# Fitting a helical minibinder to a ThiS family protein

This site on a ThiS family protein from Pelotomaculum poses a mixed chemical problem. Its strands and loops expose aromatic and aliphatic side chains beside charged groups and open backbone, so a binder must cover nonpolar surface while accommodating polar neighbors.

Target sequence: MGSEPASPITVKFKSYVTPSEHVEGFESGKEFPLKLRAAITLEELVQQLFSKNRNHIGFKVVNGKVVKDKVLSDGDLIEIYRLMGGG

Starting binder, 90 residues: PISVFEFLIQNVNDPKGKKLLREFTEYRGGPQNLEEVLDALETLENDLDQILEENEDDEEEDEEIEQVKELKAAVKEMREMVEKALKRKQ

Co-folded model of the target and the binder:
């Protein structure tokens, strides 16, 4: 198991949905830097942070564009928004 | 607190959400608390406007764009309710 990430990245993270997992630095609706050990996909990050409430997410935005998924890059701005009226 | 704000957004198109917002403005919402909720709603509304503007020509994500529009409409309604409550308390 010698596979370590060679290039950690830092993304900017803002969410109006509270992660079900503890996220250091999180405040609802406020952008903060989030360090990732490697470039992962947006969906992988979402599954890690919202492991118990992923169904509360309505849409996701990366660098101003609404996306279903994206391979994350250093400096990406990620925004997570609430599912409307649905549960 | 933030969890009340998030709960209200989750339920804004539901009688429970409107009832809770009305109760917040009547029983827990002093001017300071209502101003904080108003600021949060205005910030979110502005964020949603910017998303719509930047994605106005995106045909691939129609379902998501409709979610943005629906959330914006709900947030606008909530902001208007809080604004009226603040004026009544002044």
């Amino acid at each position: 198991m010698g596979s370590e990430p060679a290039s950690p990245i830092t993304v900017k993270f803002k969410s109006y949905v509270t992660p079900s997992e503890h996220v250091e630095g999180f405040e609802s609706g406020k952008e903060f830097p989030l360090k990732l050990r490697a470039a992962i996909t947006l969906e992988e990050l979402v599954q890690q942070l919202f492991s118990k409430n992923r169904n509360h997410i309505g849409f996701k935005v990366v660098n101003g564009k609404v996306v279903k998924d994206k391979v994350l890059s250093d400096g990406d701005l990620i925004e997570i928004y609430r599912l409307m009226g649905g549960g | 607190p933030i969890s009340v704000f998030e709960f209200l957004i989750q339920n804004v198109n539901d009688p429970k959400g409107k009832k809770l917002l009305r109760e917040f403005t009547e029983y827990r919402g002093g001017p300071q608390n209502l101003e904080e909720v108003l600021d949060a709603l205005e910030t979110l509304e502005n964020d949603l406007d910017q998303i719509l503007e930047e994605n106005e020509d995106d045909e691939e994500e129609d379902e998501e764009i409709e979610q943005v529009k629906e959330l914006k409409a709900a947030v606008k309604e909530m902001r208007e309710m809080v604004e009226k409550a603040l004026k009544r308390k002044q």

All structures and binding changes described here are computational predictions, not experimental observations. Each round alters the incumbent, the best binder so far, and its changes are carried forward only if the result becomes the new incumbent.

## The binder's loop and the target's strands

Round 1 puts leucine in place of Glu60 and is predicted to destabilize the complex greatly. The loop glutamate only grazes target Lys68, whereas leucine rests against target Val66. Meanwhile, binder Asn55 loses its packing against that valine, and binder Glu64 leaves target Phe59, suggesting that the new contact displaces existing ones.

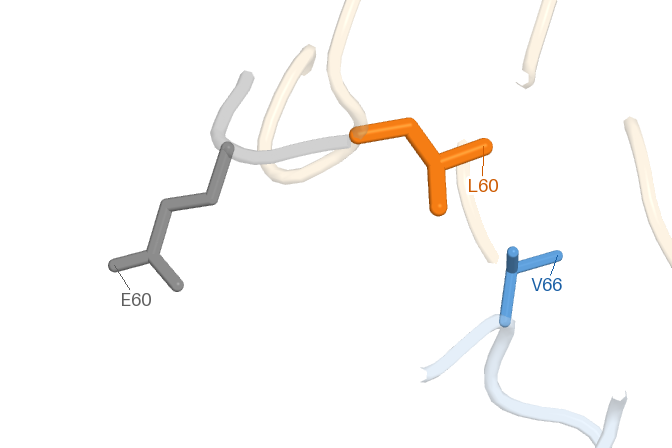
Leucine (orange) in place of binder Glu60 (gray), with target Val66 (blue). In every panel, a dashed line is a polar contact in that particular model; a bond that most other predictions lack is treated as absent in the text.

Round 2, with valine in place of Ile51 and phenylalanine in place of Glu61, is computed to be favorable. Valine keeps the contacts with target Val61 and Tyr81. Phenylalanine trades a salt bridge to target Lys68 for packing across target Val66, Val67 and Lys68. That added burial may explain the gain, though neither change is tested alone. Both enter the incumbent.

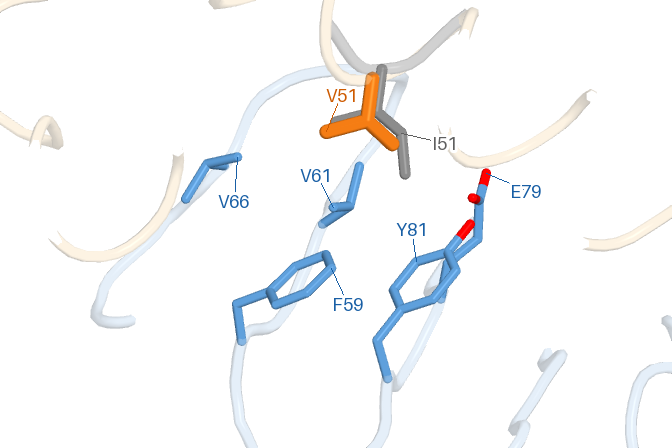
Valine in place of binder Ile51, among target Phe59, Val61, Val66 and Tyr81.

With proline in place of Leu48 and tyrosine in place of Val68, the modelled interface deteriorates sharply in round 3. The original residues touch target Tyr81 and Phe59, respectively, but the variant cannot be placed reliably. Proline may disrupt helix 3, and tyrosine may be too bulky.

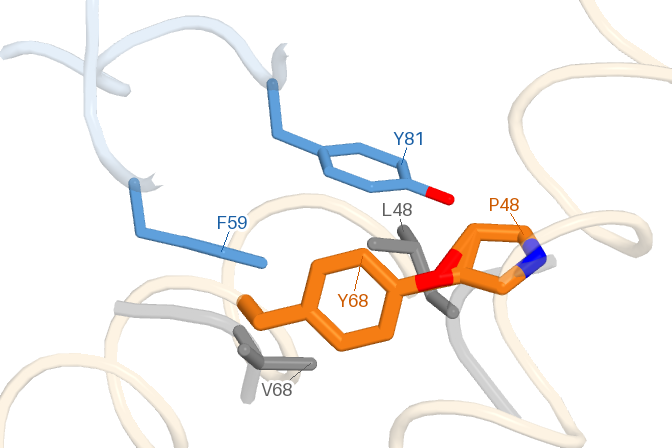
Proline in place of binder Leu48 and tyrosine in place of Val68, with target Phe59 and Tyr81.

Round 4 tries tyrosine in place of Asp14 and glutamine in place of Asn55, which together are expected to hurt. Binder position 14 stays peripheral. The longer glutamine keeps asparagine's hydrogen bond to the backbone of target Val66 but loses the one to Gly64, and binder Glu54 loses its backbone bond to target Lys65.

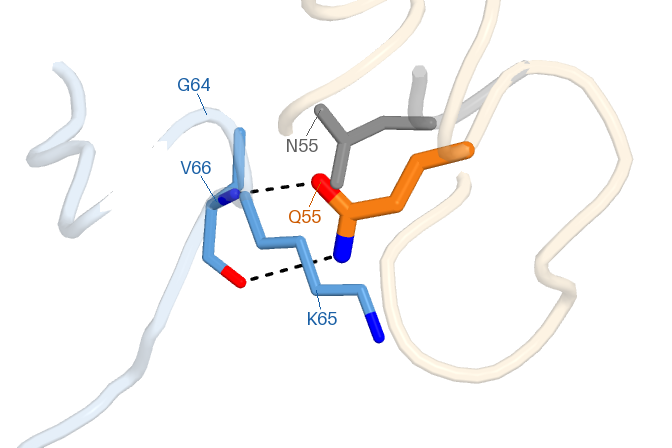
Glutamine in place of binder Asn55, beside target Gly64, Lys65 and Val66.

In round 5, glutamine in place of Phe5 and lysine in place of Val51 are computed to be strongly unfavorable. Glutamine gives up the ring's contact with target Tyr16. Lysine gains a salt bridge to target Glu79 but leaves target Tyr81. The ion pair apparently cannot repay the lost packing.

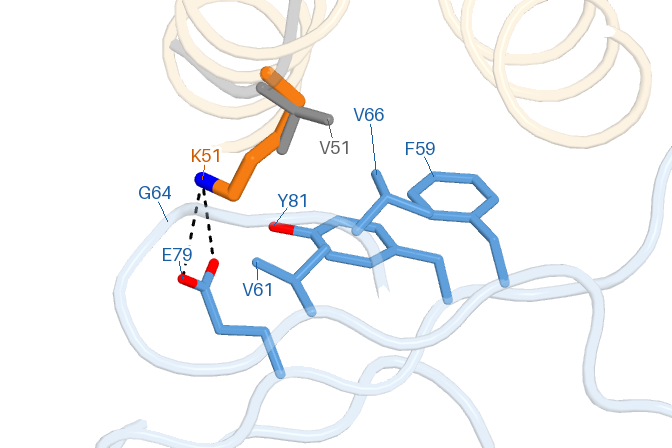
Lysine in place of binder Val51, near target Val61, Glu79 and Tyr81.

## Around target Met84

Methionine in place of Glu70 is predicted to stabilize the complex in round 6. Both side chains lie against target Met84, but a nonpolar partner plausibly suits it better. Helix 1 also gains contacts: binder Glu6, Ile9 and Gln10 engage target Ser28, Tyr16 and Thr18, respectively. The incumbent now carries Met70.

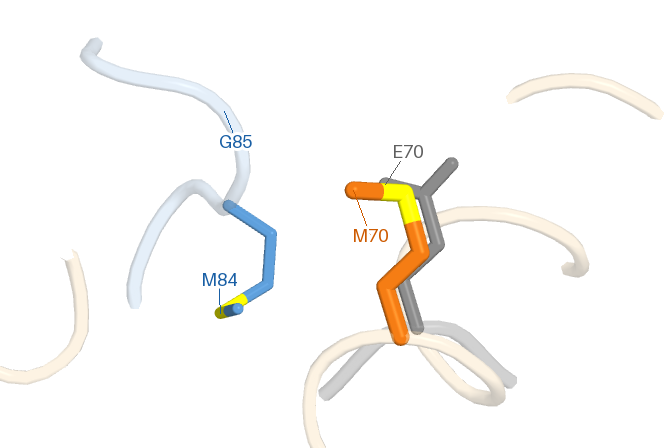
Methionine in place of binder Glu70, with target Met84 and Gly85.

Round 7 combines isoleucine in place of Val12 with alanine in place of Leu71, and the modelled interface deteriorates. Both positions still touch target Met84, but alanine cannot reach target Phe59 and Tyr81 as leucine does. An underfilled interface is a likely cause, although isoleucine may contribute.

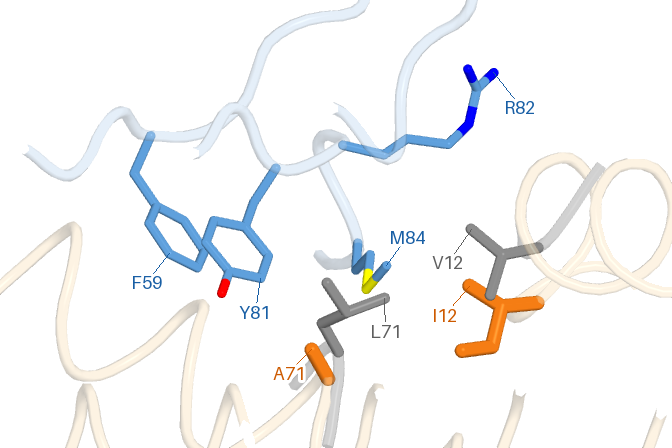
Isoleucine in place of binder Val12 and alanine in place of Leu71, with target Phe59, Tyr81 and Met84.

## The target's tyrosines and exposed loop backbone

Glutamine in place of Leu44, in round 8, is expected to hurt. Leucine spans target Tyr16 and Tyr81, whereas glutamine retains only Tyr16 and the binder shifts. A polar amide seems a poorer cover for these rings.

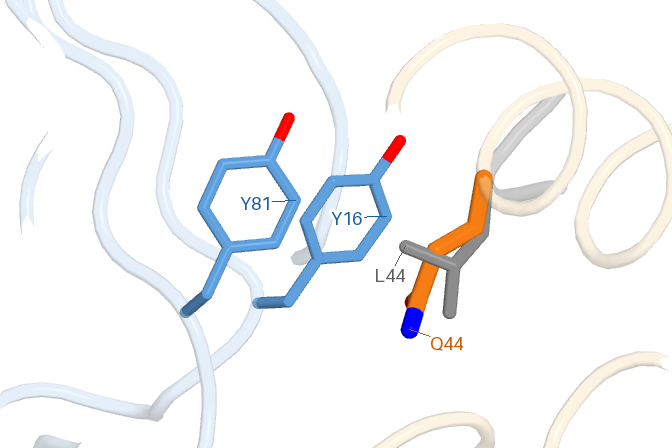
Glutamine in place of binder Leu44, with target Tyr16 and Tyr81.

Round 9 puts valine in place of Asn55 and is predicted to destabilize the complex severely. No dependable binding geometry emerges. Valine's side chain cannot reproduce asparagine's hydrogen bonds to the backbone of target Gly64 and Val66, which may be why.

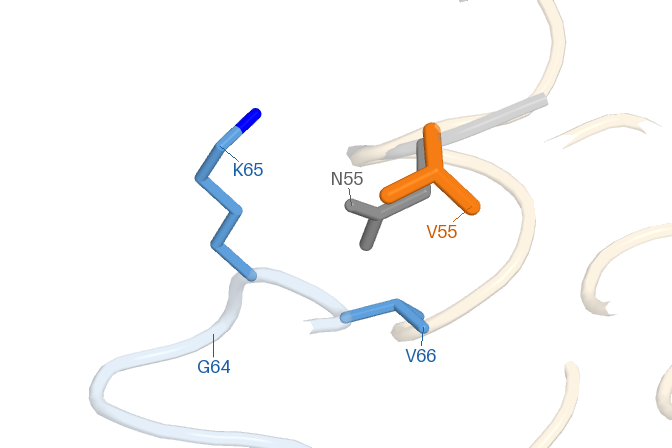
Valine in place of binder Asn55, with target Gly64, Lys65 and Val66.

Tyrosine in place of Phe5 and lysine in place of Glu83 are computed to be unfavorable in round 10. Either ring meets target Tyr16 and Ser28, and binder position 83 makes no lasting target contact. The helix 1 contacts gained in round 6 disappear, but the local contacts do not explain why.

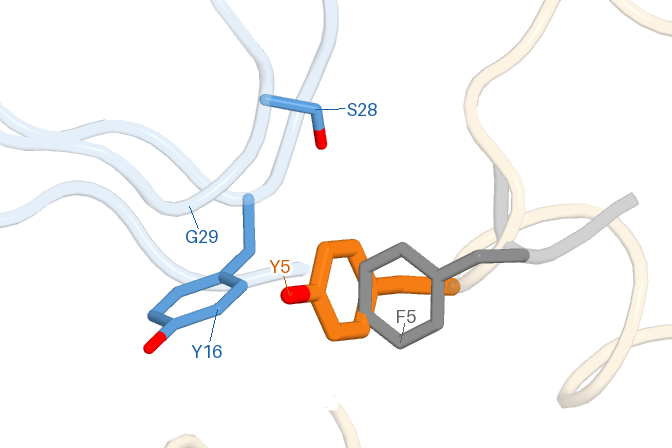
Tyrosine in place of binder Phe5, near target Tyr16 and Ser28, with the old binder laid onto the new pose.

In round 11, alanine in place of Asp47 is expected to hurt badly. Aspartate forms a salt bridge with target Lys14, hydrogen-bonds to target Tyr16 and leans on target Tyr81. Alanine makes only glancing contacts, and the binder shifts. Aspartate's interactions appear to outweigh any repulsion from nearby target Glu79.

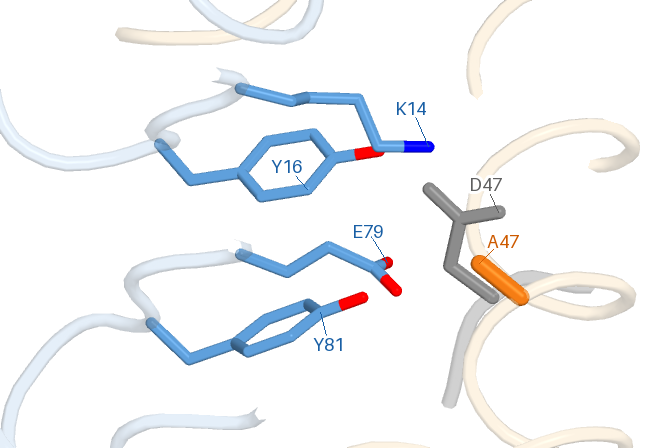
Alanine in place of binder Asp47, with target Lys14, Tyr16, Glu79 and Tyr81.

Round 12 introduces tyrosine in place of both Asp47 and Glu54, and the modelled interface deteriorates greatly. Binder Tyr47 hydrogen-bonds to target Glu79 but abandons target Lys14 and Tyr16. Binder Tyr54 stays against target Gly64 without the backbone bond to Lys65. The binder moves, and helix 1 loses contacts too.

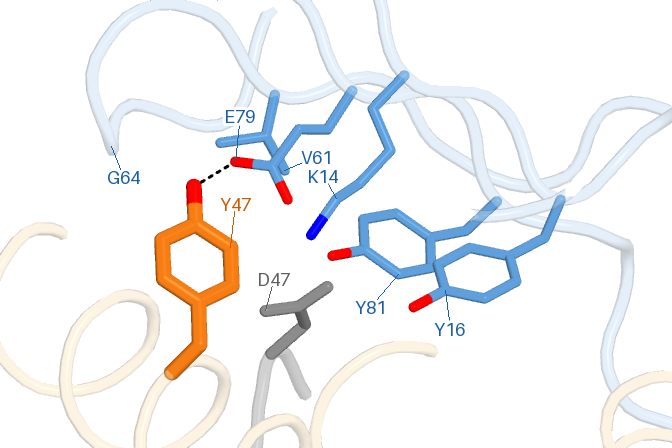
Tyrosine in place of binder Asp47, near target Lys14, Tyr16, Glu79 and Tyr81.

Threonine in place of Asn55 is computed to be highly unfavorable in round 13. It preserves the hydrogen bond to the backbone of target Val66 but loses target Gly64 and Lys65. Taken with glutamine and valine, this suggests that asparagine's particular reach and amide geometry matter.

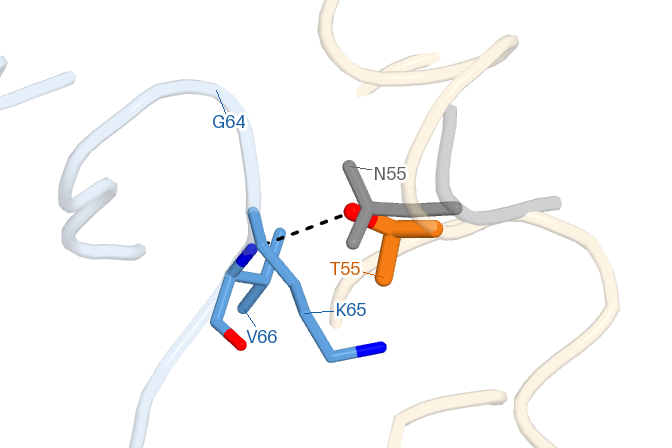
Threonine in place of binder Asn55, beside target Gly64, Lys65 and Val66.

Round 14, with lysine in place of Leu44, is predicted to destabilize the complex strongly. Packing against target Tyr16 and Tyr81 gives way to hydrogen bonds with them and a salt bridge to target Glu79. Lost nonpolar cover and repulsion from nearby target Lys14 probably outweigh these gains.

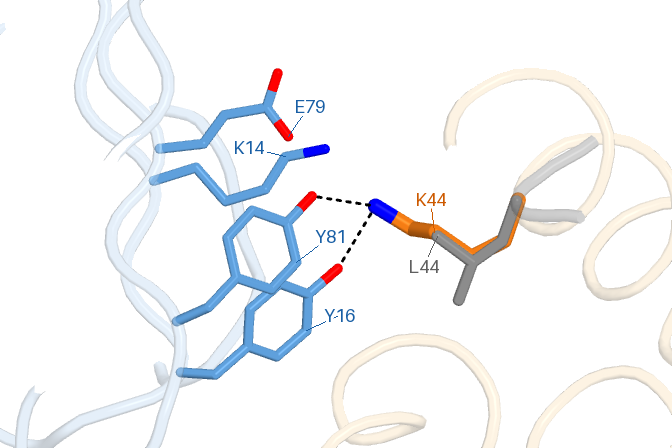
Lysine in place of binder Leu44, near target Lys14, Tyr16, Glu79 and Tyr81, with the old binder superimposed on the new pose.

## Helices 3 and 4 around target Tyr81

Round 15 pairs alanine in place of Val68 with phenylalanine in place of Leu71, and the modelled interface improves. Alanine still touches target Phe59. Phenylalanine keeps target Tyr81 and Met84 while exchanging Phe59 for Arg82. The smaller residue may make room for the larger, but their contributions are not separated. Both join the incumbent.

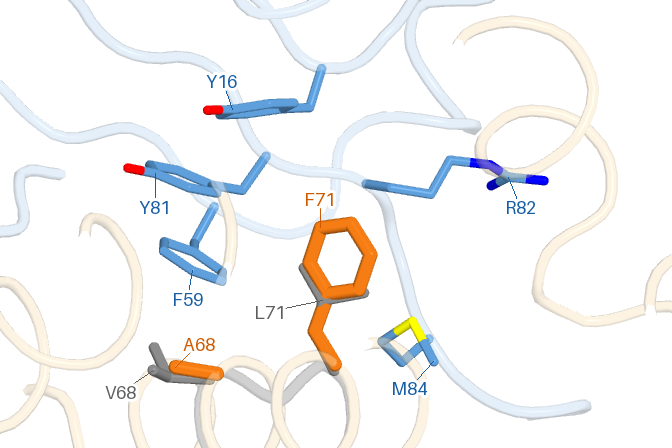
Alanine in place of binder Val68 and phenylalanine in place of Leu71, with target Phe59, Tyr81, Arg82 and Met84.

Arginine in place of Gln50 and alanine in place of Phe71 are expected to hurt greatly in round 16. Glutamine has no stable target partner, while arginine brings positive charge near target Lys14. Alanine retains target Met84 but loses Tyr81 and Arg82. Repulsion and lost packing could both contribute.

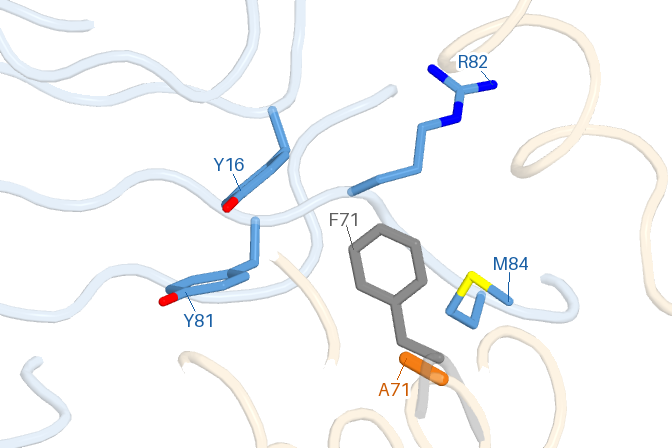
Alanine in place of binder Phe71, with target Tyr81, Arg82 and Met84.

Round 17 repeats glutamine in place of Leu44 on the current incumbent, where it is computed to be strongly unfavorable. Again the side chain keeps target Tyr16 and loses Tyr81. Contacts with target Thr18, Leu83 and Met84 also lapse elsewhere, suggesting that leucine helps seat the wider interface.

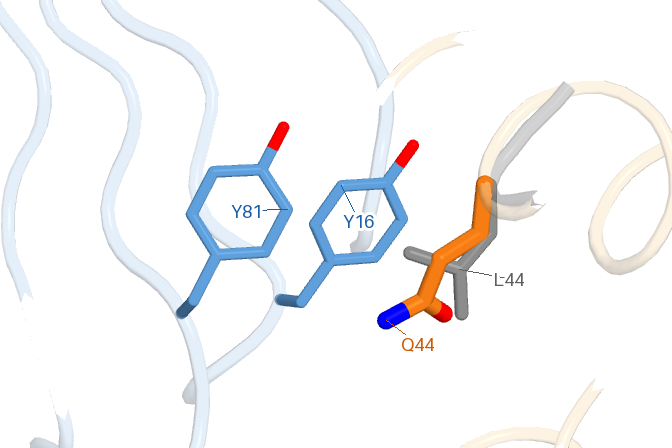
Glutamine in place of binder Leu44, beside target Tyr16 and Tyr81.

## The whole interface

The best design comes from round 15 and differs from the start at Val51, Phe61, Ala68, Met70 and Phe71. Its complex is confidently modelled and predicted to be far more favorable than the starting one.

Final binder: PISVFEFLIQNVNDPKGKKLLREFTEYRGGPQNLEEVLDALETLENDLDQVLEENEDDEEFDEEIEQAKMFKAAVKEMREMVEKALKRKQ

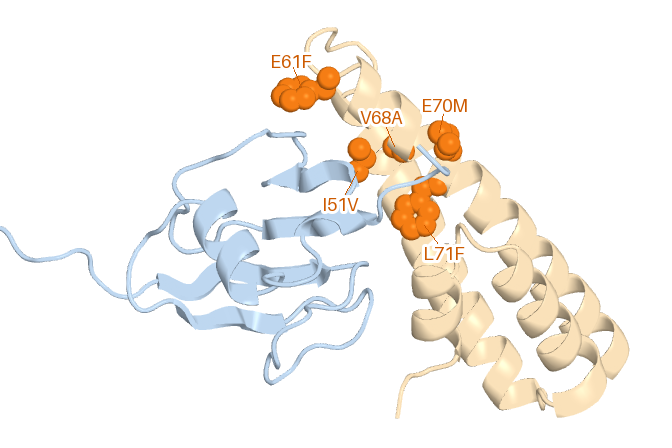
The final complex, with the target pale blue, the binder pale orange and side chains that differ from the start as orange spheres.

The predictions favor nonpolar cover for the target's aromatic surface. On the binder, that means leucine at 44 across target Tyr16 and Tyr81, an aliphatic residue at 51, and a large hydrophobic residue at 71, with phenylalanine there doing well alongside alanine at 68. Around this center, the favored design sets binder Phe5 against target Tyr16, binder Met70 against target Met84, and binder Phe61 along target Val66 to Lys68.

They also favor short, precisely placed polar groups: binder Asp47 for target Lys14 and Tyr16, and binder Asn55 for the backbone of target Gly64 and Val66. They argue against replacing either, against glutamine or lysine at binder position 44, and against leucine at 60. Paired changes add less certain warnings about alanine at 71, positive charge at 50 or 51, proline at 48 and tyrosine at 68. In these models, a new salt bridge or hydrogen bond does not make up for losing the central packing.